A phenylalanine stands out from a helix of the target, a PIN domain-containing protein from Thermomonosporaceae. Aliphatic side chains and basic residues surround it, and nearby strands and loops present an aspartate and exposed backbone groups. A helical minibinder of 64 residues was varied against this surface. All structures and effects on binding described here were predicted by computation, and none was measured in a laboratory.

Target sequence: MAVCARSVSTVRGRRAARLGGVLVLDNDAINKAATDRNVAIFFAAALRKQARLITSSAVLTEILRGSDRDTKLNHVLSSTRAVVEPVTEDLARSAGKLIGDAGFDSTEVVDALVAATAHMYADRAEAAGQQPDVLILTADATHLPGLAGDRKGVRVQNVKDIPSS

Starting binder sequence: QPPTPDELMDLATVADLERRLAAGDDIHVIRAEAMADKFSWINRGGSKEAIRRAEAVLAEIKRR

Folding the sequences together gives this model.
């Protein structure tokens, strides 16, 4: 019996790099991972499933103070290998558009940067021919859902639901 | 229409969660994995059957 010539077609095929499976963290998510075992276990599960953990540099401004209080938060960032996305002009302009589209004002700047970061990663996945799969973790049930909008492949999940699900 | 390779992977993933739950493995880990899988499958249009079974795993853990 001849050996199948195509016995491992997935090994021979080229696949586009996967850019989906992204977890975007706001201040609530990082704080909860530092203090809540079930959230930390969720982060570990996402990492085992090859998710990329992302936050905005603007979030660091909200949570870090340059003191001993930062130790647990920096540990969360380092142990998860979270990518800290800089706020570029393009990202800032995108965030401003999200605020305008949602009918919000400037009090939502950091949330808008988080949402714009999520959109940027979804856009990158689509540009790479991948299905976007971006999850924003937040305790905000109001503004971040509105800012994220109807972007396919971007969803908002309340971090408080993790312990109770 | 036969299941796609991705659908078969989703179903195998949730079947593993079900086996681990039945075996008495750590429910905190199983819950976290079931949630992560469900969120991703909903977001990218994964197997509806796998989503339903993940929801059942989560409901069973909540009952305990």
């Amino acid at each position: 019996m001849a050996v199948c010539a195509r016995s491992v077609s997935t090994v021979r095929g080229r696949r586009a790099a996967r850019l989906g499976g992204v977890l975007v963290l706001d201040n609530d998510a990082i704080n909860k991972a530092a203090t809540d075992r079930n959230v930390a276990i969720f982060f570990a599960a996402a990492l085992r499933k090859q998710a990329r953990l992302i936050t905005s540099s603007a979030v660091l401004t909200e949570i870090l103070r340059g003191s001993d209080r930062d130790t647990k938060l920096n540990h969360v960032l380092s142990s998860t290998r979270a990518v800290v996305e800089p706020v570029t002009e393009d990202l800032a302009r995108s965030a401003g558009k999200l605020i305008g589209d949602a009918g919000f004002d400037s009090t939502e700047v950091v949330d808008a940067l988080v949402a714009a970061t999520a959109h940027m990663y979804a856009d990158r996945a689509e540009a790479a021919g991948q299905q976007p799969d971006v999850l924003i973790l937040t305790a905000d049930a109001t503004h971040l859902p509105g800012l994220a909008g109807d972007r396919k492949g971007v969803r908002v999940q309340n971090v408080k639901d993790i312990p109770s699900s | 229409q036969p299941p796609t390779p991705d659908e078969l992977m989703d179903l195998a993933t949730v079947a593993d969660l079900e086996r681990r739950l039945a075996a008495g493995d750590d429910i905190h880990v199983i819950r976290a994995e079931a949630m992560a899988d469900k969120f991703s499958w909903i977001n990218r249009g994964g197997s509806k059957e796998a989503i339903r079974r993940a929801e059942a795993v989560l409901a069973e853990i909540k009952r305990r």

Each trial was compared with the parent sequence, meaning the best design up to that point. Substitutions lay in the binder's second helix unless noted otherwise.

The first trial, D37L, was predicted to be severely damaging. Binder Asp37 had formed a salt bridge with target Lys49, and the variant could not be placed reliably on the target. Leucine is similar in size but uncharged, so the loss of the ion pair was the likely cause.

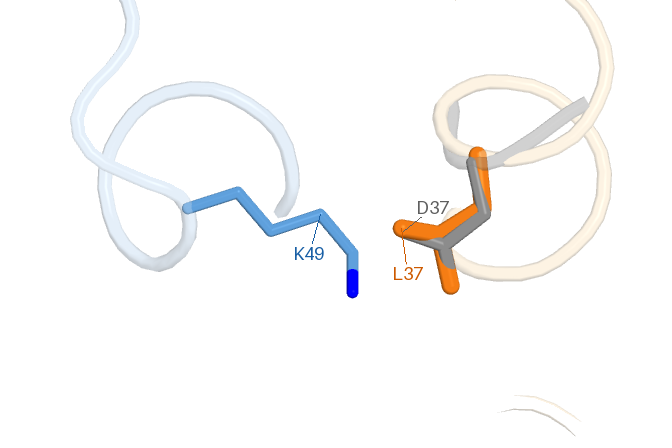
D37L beside target Lys49, with the variant laid onto the earlier pose, the old side chain in gray, the new one in orange and the target in blue. Dashes in these pictures mark polar contacts in a single prediction; a bond that most other predictions lack is treated as absent in the text.

The pair A32V and N43M ranked far lower than the parent sequence and gave no dependable binding mode. Binder Ala32 had rested against target Ile41 and Phe42, while Asn43 had hydrogen-bonded to target Asp133 and the backbone of Val134 and Gly153. Crowding at one position, lost hydrogen bonds at the other, or both could have been responsible.

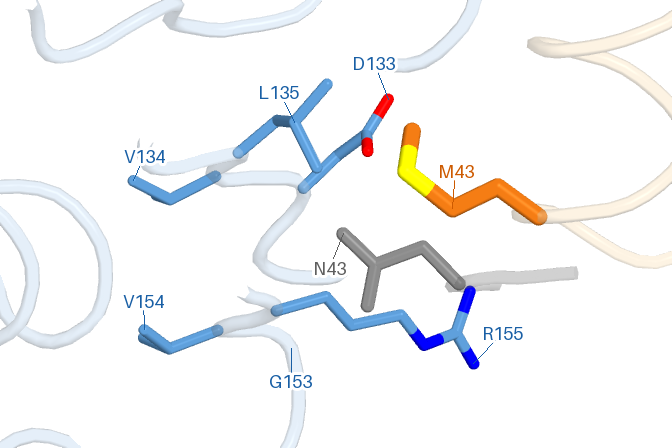
N43M with target Asp133, Val134, Gly153 and Arg155.

A36L was predicted to strengthen binding. Binder Ala36 had touched target Phe42 and Lys49, and leucine reached Ala45 and Ala46 as well, probably filling nonpolar space that a methyl group left empty. The binder shifted, giving up the hydrogen bond from its Arg31 to target Asn38 and the contact of its Arg44 with target Asp133. Leu36 was carried forward.

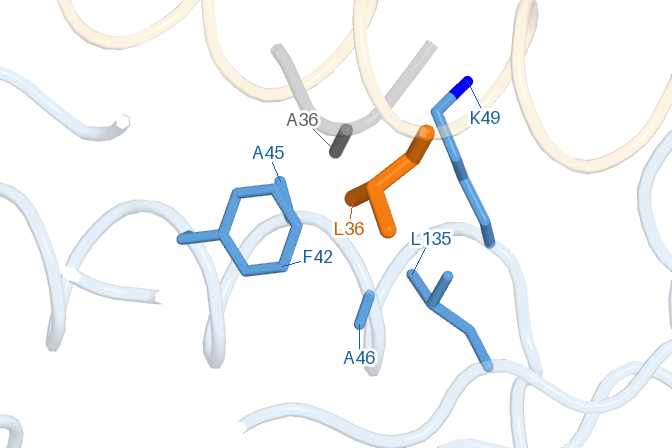
A36L among target Phe42, Ala45, Ala46 and Lys49.

With A32T, the prediction was strongly deleterious. The contact of binder Ala32 with target Ile41 and Phe42 gave way to an uncertain complex. Threonine, like the valine tried earlier, branches close to the backbone, which suggested that the helices met too closely here to admit the extra bulk.

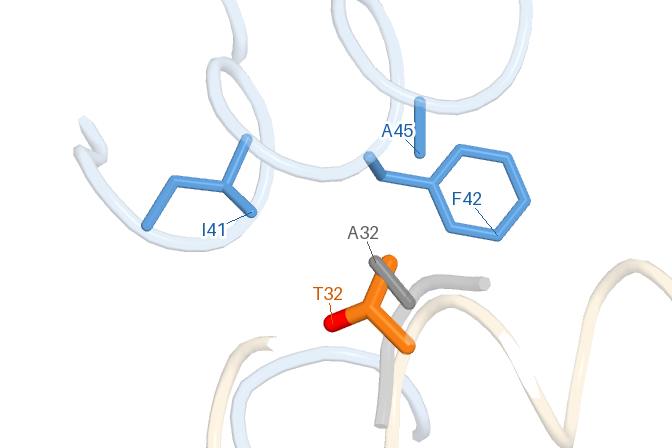
A32T facing target Ile41, Phe42 and Ala45.

N43M alone ranked lower. Methionine still lay against target Asp133, Gly153 and Arg155, and touched Val134, but the hydrogen bonds to Asp133 and the Val134 backbone were gone. Occupying the space evidently could not make up for the missing amide.

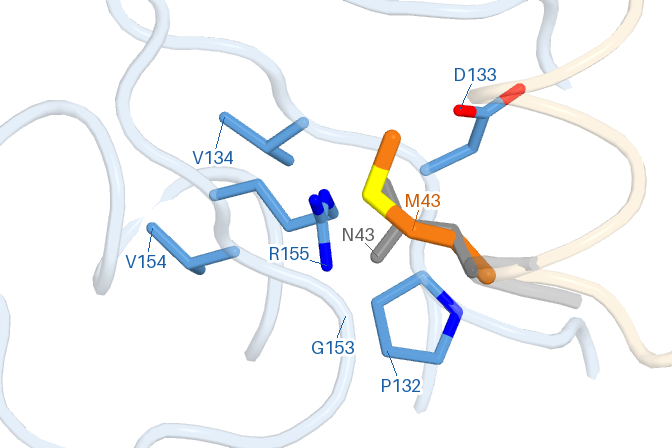
N43M near target Pro132, Asp133, Val134, Gly153 and Arg155.

Together, E33Y and N43Y were predicted to destabilize the complex greatly, and no convincing arrangement emerged. The substitutions removed both the salt bridge from binder Glu33 to target Arg48 and the hydrogen-bonding amide of binder Asn43. Their separate costs could not be assigned.

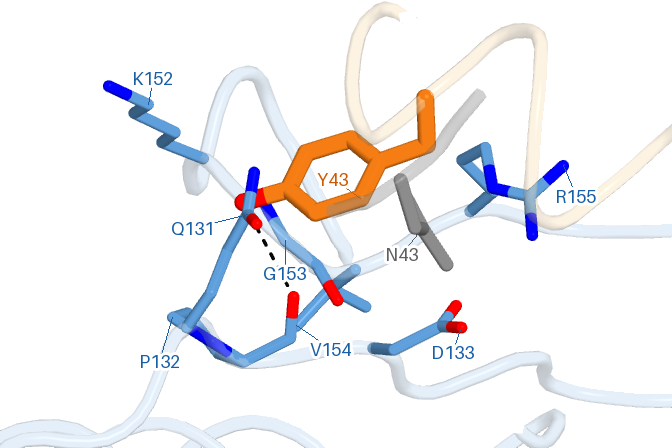
N43Y with target Gln131, Asp133, Gly153 and Arg155.

The combination of I42Q and R44L was predicted to be advantageous. Binder Gln42 lay against target Arg155 as isoleucine had, but offered a polar group to this charged neighbor. Leu44 retained the contact with target Gln131 and added one with Asp133, while removing a positive charge from an arginine-rich region. Elsewhere, binder Asp6 gained a salt bridge to target Arg14, and binder Met35 reached target Gln157. Either substitution might have supplied the benefit, and both entered the parent sequence.

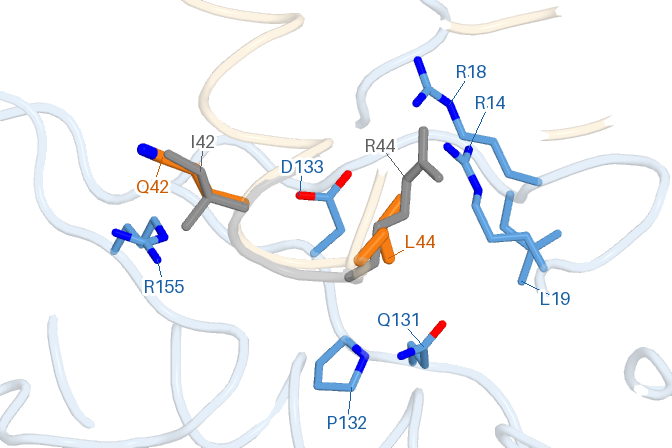
R44L and I42Q with target Arg18, Gln131, Asp133 and Arg155.

D6E, in the binder's first helix, was predicted to be neutral. The salt bridge to target Arg14 was replaced by a glancing contact with Arg15, implying that this particular ion pair contributed little. The parent sequence kept Asp6.

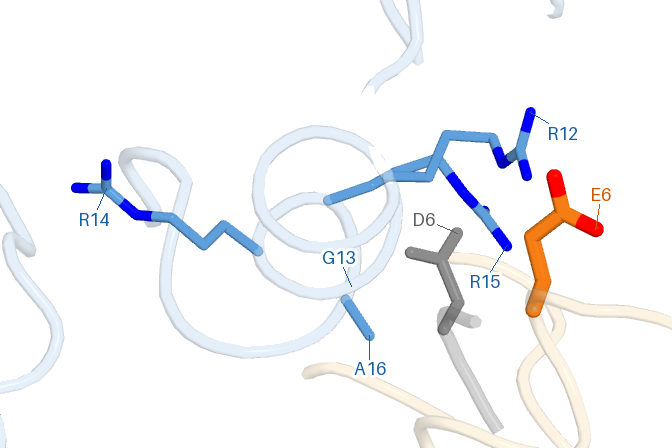
D6E alongside target residues Arg12 to Ala16.

Q42S was predicted to weaken binding. Serine still touched target Arg155, and binder Leu44 gained a contact with target Arg18, so the contacts offered no clear explanation. The longer glutamine may have engaged the arginine more fully.

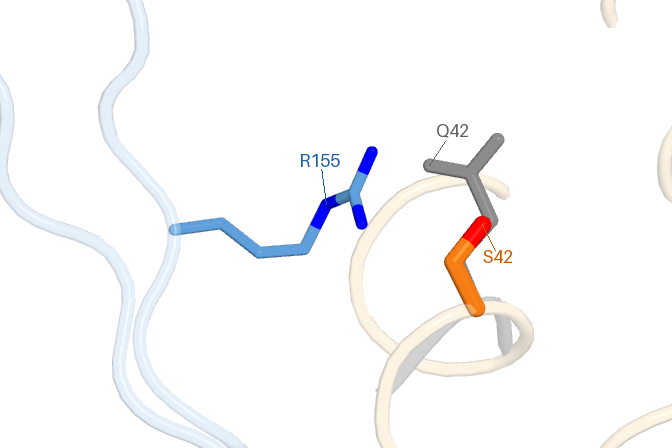
Q42S beside target Arg155.

The L44H variant ranked far lower. Histidine kept the contact with target Gln131 and formed a hydrogen bond to Arg15, but no longer lay against Asp133, and binder Met35 parted from target Gln157. The rigid polar ring may have fitted this loop less well than leucine, despite its added hydrogen bond.

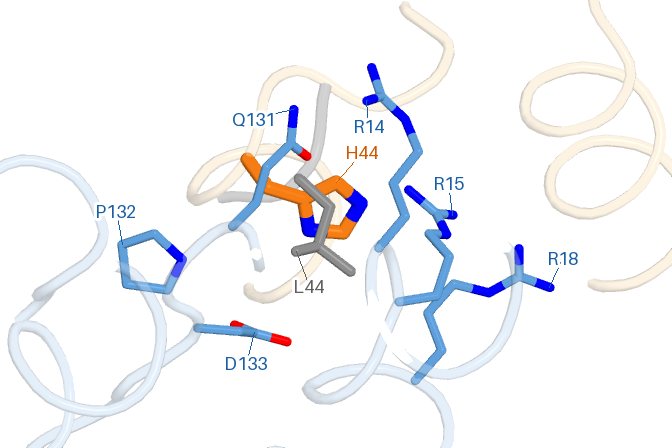
L44H with target Arg15, Gln131 and Asp133.

H28T was predicted to weaken binding sharply. Binder His28 had leaned on target Asn38 and hydrogen-bonded to it, whereas threonine found no lasting partner. The binder moved, losing the links from its Asp6 to target Arg14 and from its Met35 to target Gln157. Threonine was probably too short to secure this end of the helix.

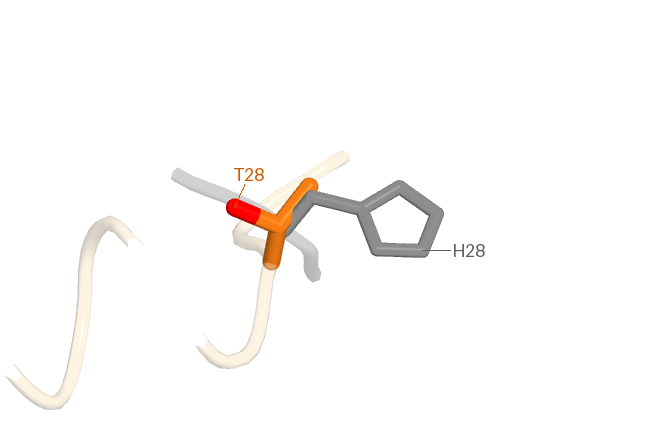
H28T, with the old binder laid onto the new pose and no target residue near enough to be drawn.

Combining L36F with L44E was predicted to be deleterious. Binder Phe36 exchanged a contact with target Ala45 for one with Ala51. Glu44 formed a salt bridge with target Arg18 but also brought its negative charge close to target Asp133. Binder Glu33 and Asp37 gained interactions with target Lys49, Met35 traded target Gln157 for Asp161, and His28 lost its hold on target Asn38. Either the larger ring or charge repulsion could have outweighed the gains.

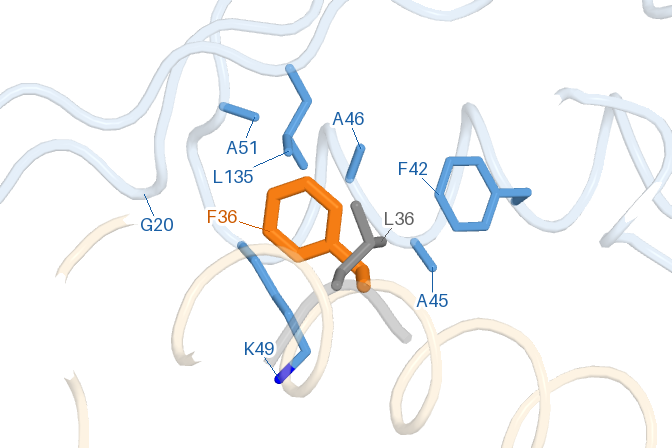
L36F among target Phe42, Ala45, Ala46, Lys49 and Ala51.

Q42Y with N43H ranked much lower. Binder Tyr42 remained against target Arg155. His43 preserved a hydrogen bond to target Asp133 but lost those to Arg155 and the backbone of Val134 and Gly153. Binder Arg31 gained a hydrogen bond to the backbone of target Pro163, while Met35 left target Gln157. The losses at position 43 echoed N43M, although the tyrosine may have shared the blame.

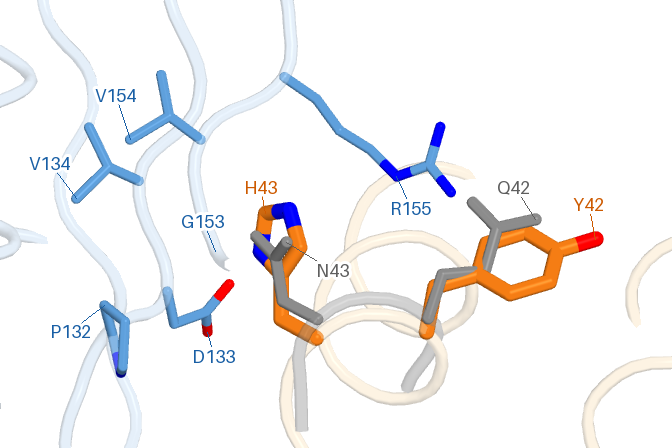
N43H and Q42Y with target Asp133, Val134, Gly153 and Arg155.

L36I was predicted to be tolerated, ranking about level with the parent sequence. Isoleucine met the same target residues, Phe42, Ala45, Ala46 and Lys49, so this patch seemed to accept either shape of a medium aliphatic side chain. Leu36 was retained.

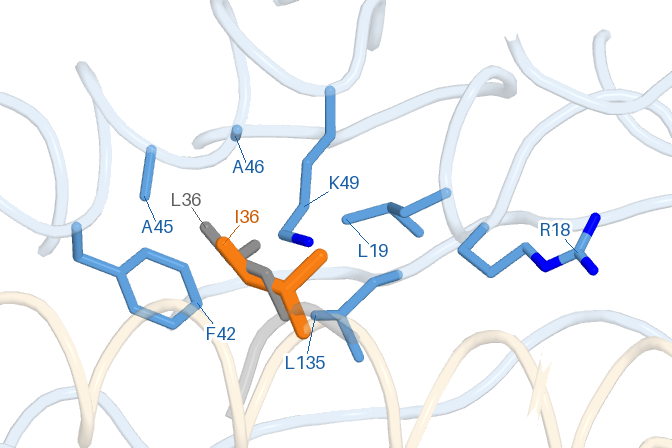
L36I facing target Phe42, Ala45, Ala46 and Lys49.

D6N and R31V together were predicted to destabilize the complex. In the first helix, binder Asn6 lost the salt bridge to target Arg14. Val31 settled against target Pro163, where arginine had only brushed Asn38, Ile162 and Pro163. Because D6E had lost the same bridge without penalty, the cause more plausibly lay in removing the negative charge or in replacing Arg31.

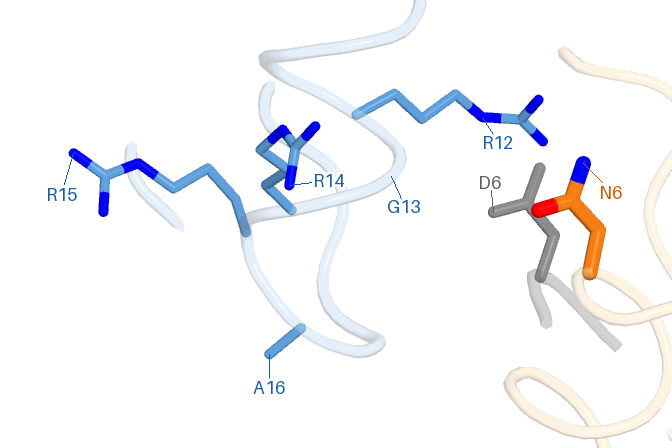
D6N alongside target Arg12, Arg14 and Arg15.

F39N was predicted to be beneficial. Binder Phe39 had rested on target Leu135, and asparagine preserved that contact while adding hydrogen bonds to Arg155 and Gln157. A small amide apparently suited these partly polar strands better than an aromatic ring. The backbone of binder Leu44 also gained a hydrogen bond to target Gln131, Met35 moved from target Gln157 to Asp161, and Asp6 lost its bridge to target Arg14. Asn39 joined the parent sequence.

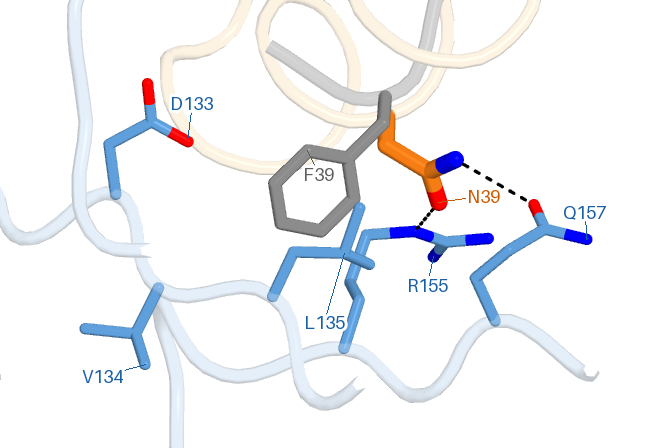
F39N with target Leu135, Arg155 and Gln157.

For A32S with N43H, the predicted damage was large. Binder Ser32 kept target Phe42 but lost Ile41. His43 touched target Gly153 and Arg155 yet made none of asparagine's hydrogen bonds to Asp133 or the backbone of Val134, Gly153 and Val154. Both positions lost interactions, so neither could be singled out.

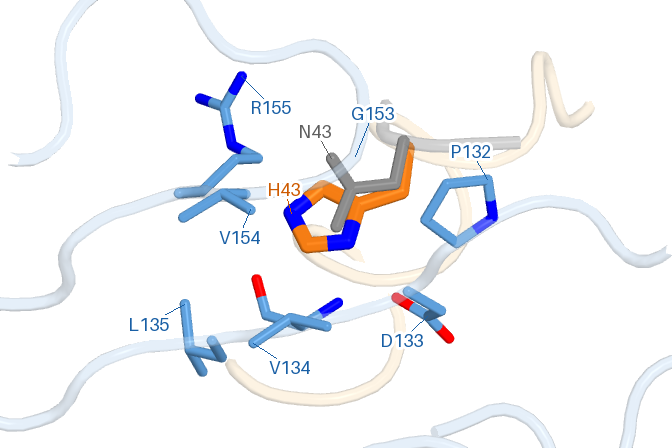
N43H near target Asp133, Val134, Gly153, Val154 and Arg155.

R31V paired with Q42Y ranked far lower, leaving the binder's placement unresolved. In the parent sequence, Arg31 had touched target Pro163, and Gln42 had come to hydrogen-bond with target Arg155. Losing that bond may have mattered, but neither substitution was tested alone.

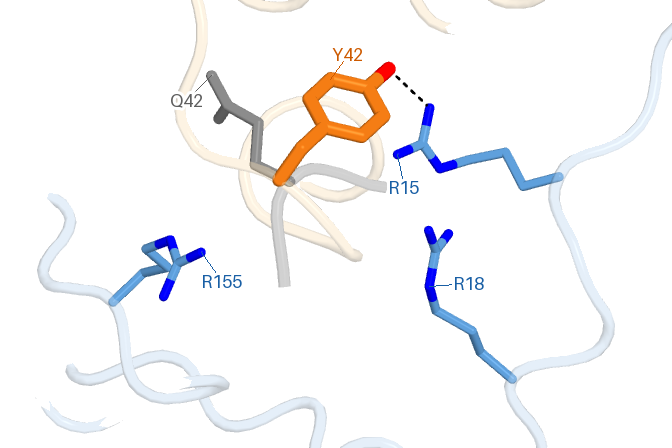
Q42Y with target Arg15, Arg18 and Arg155.

The best design of the series carried A36L, F39N, I42Q and R44L. It ranked far higher than the starting sequence, and its interface was predicted with confidence.

Final binder sequence: QPPTPDELMDLATVADLERRLAAGDDIHVIRAEAMLDKNSWQNLGGSKEAIRRAEAVLAEIKRR

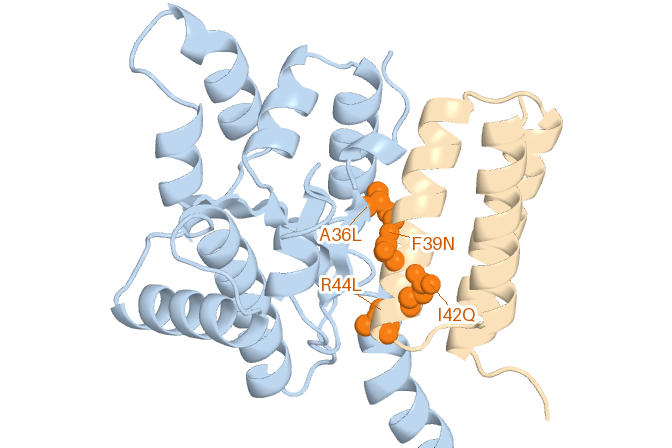
The whole final complex, with the target in pale blue, the binder in pale orange and the side chains that differ from the start as orange spheres.

The predictions favored a binder whose second helix matched two kinds of surface. Against the nonpolar patch around target Phe42, they favored a small alanine at position 32 and leucine or isoleucine at 36, with Met35 packed alongside. At the rim of this patch, binder His28 reached target Asn38, and acidic residues at 33 and 37 paired with target Arg48 and Lys49, although only 37 of that pair was varied alone.

Against the target's strands and loops, the predictions favored amides: Asn43 for Asp133 and the exposed backbone, Asn39 for Arg155 and Gln157, and Gln42 for Arg155. Leucine at 44 completed this end of the interface. They disfavored a branched side chain at 32, loss of the charge at 37, shorter side chains at 28 or 42, histidine at 44, and every variant that replaced Asn43.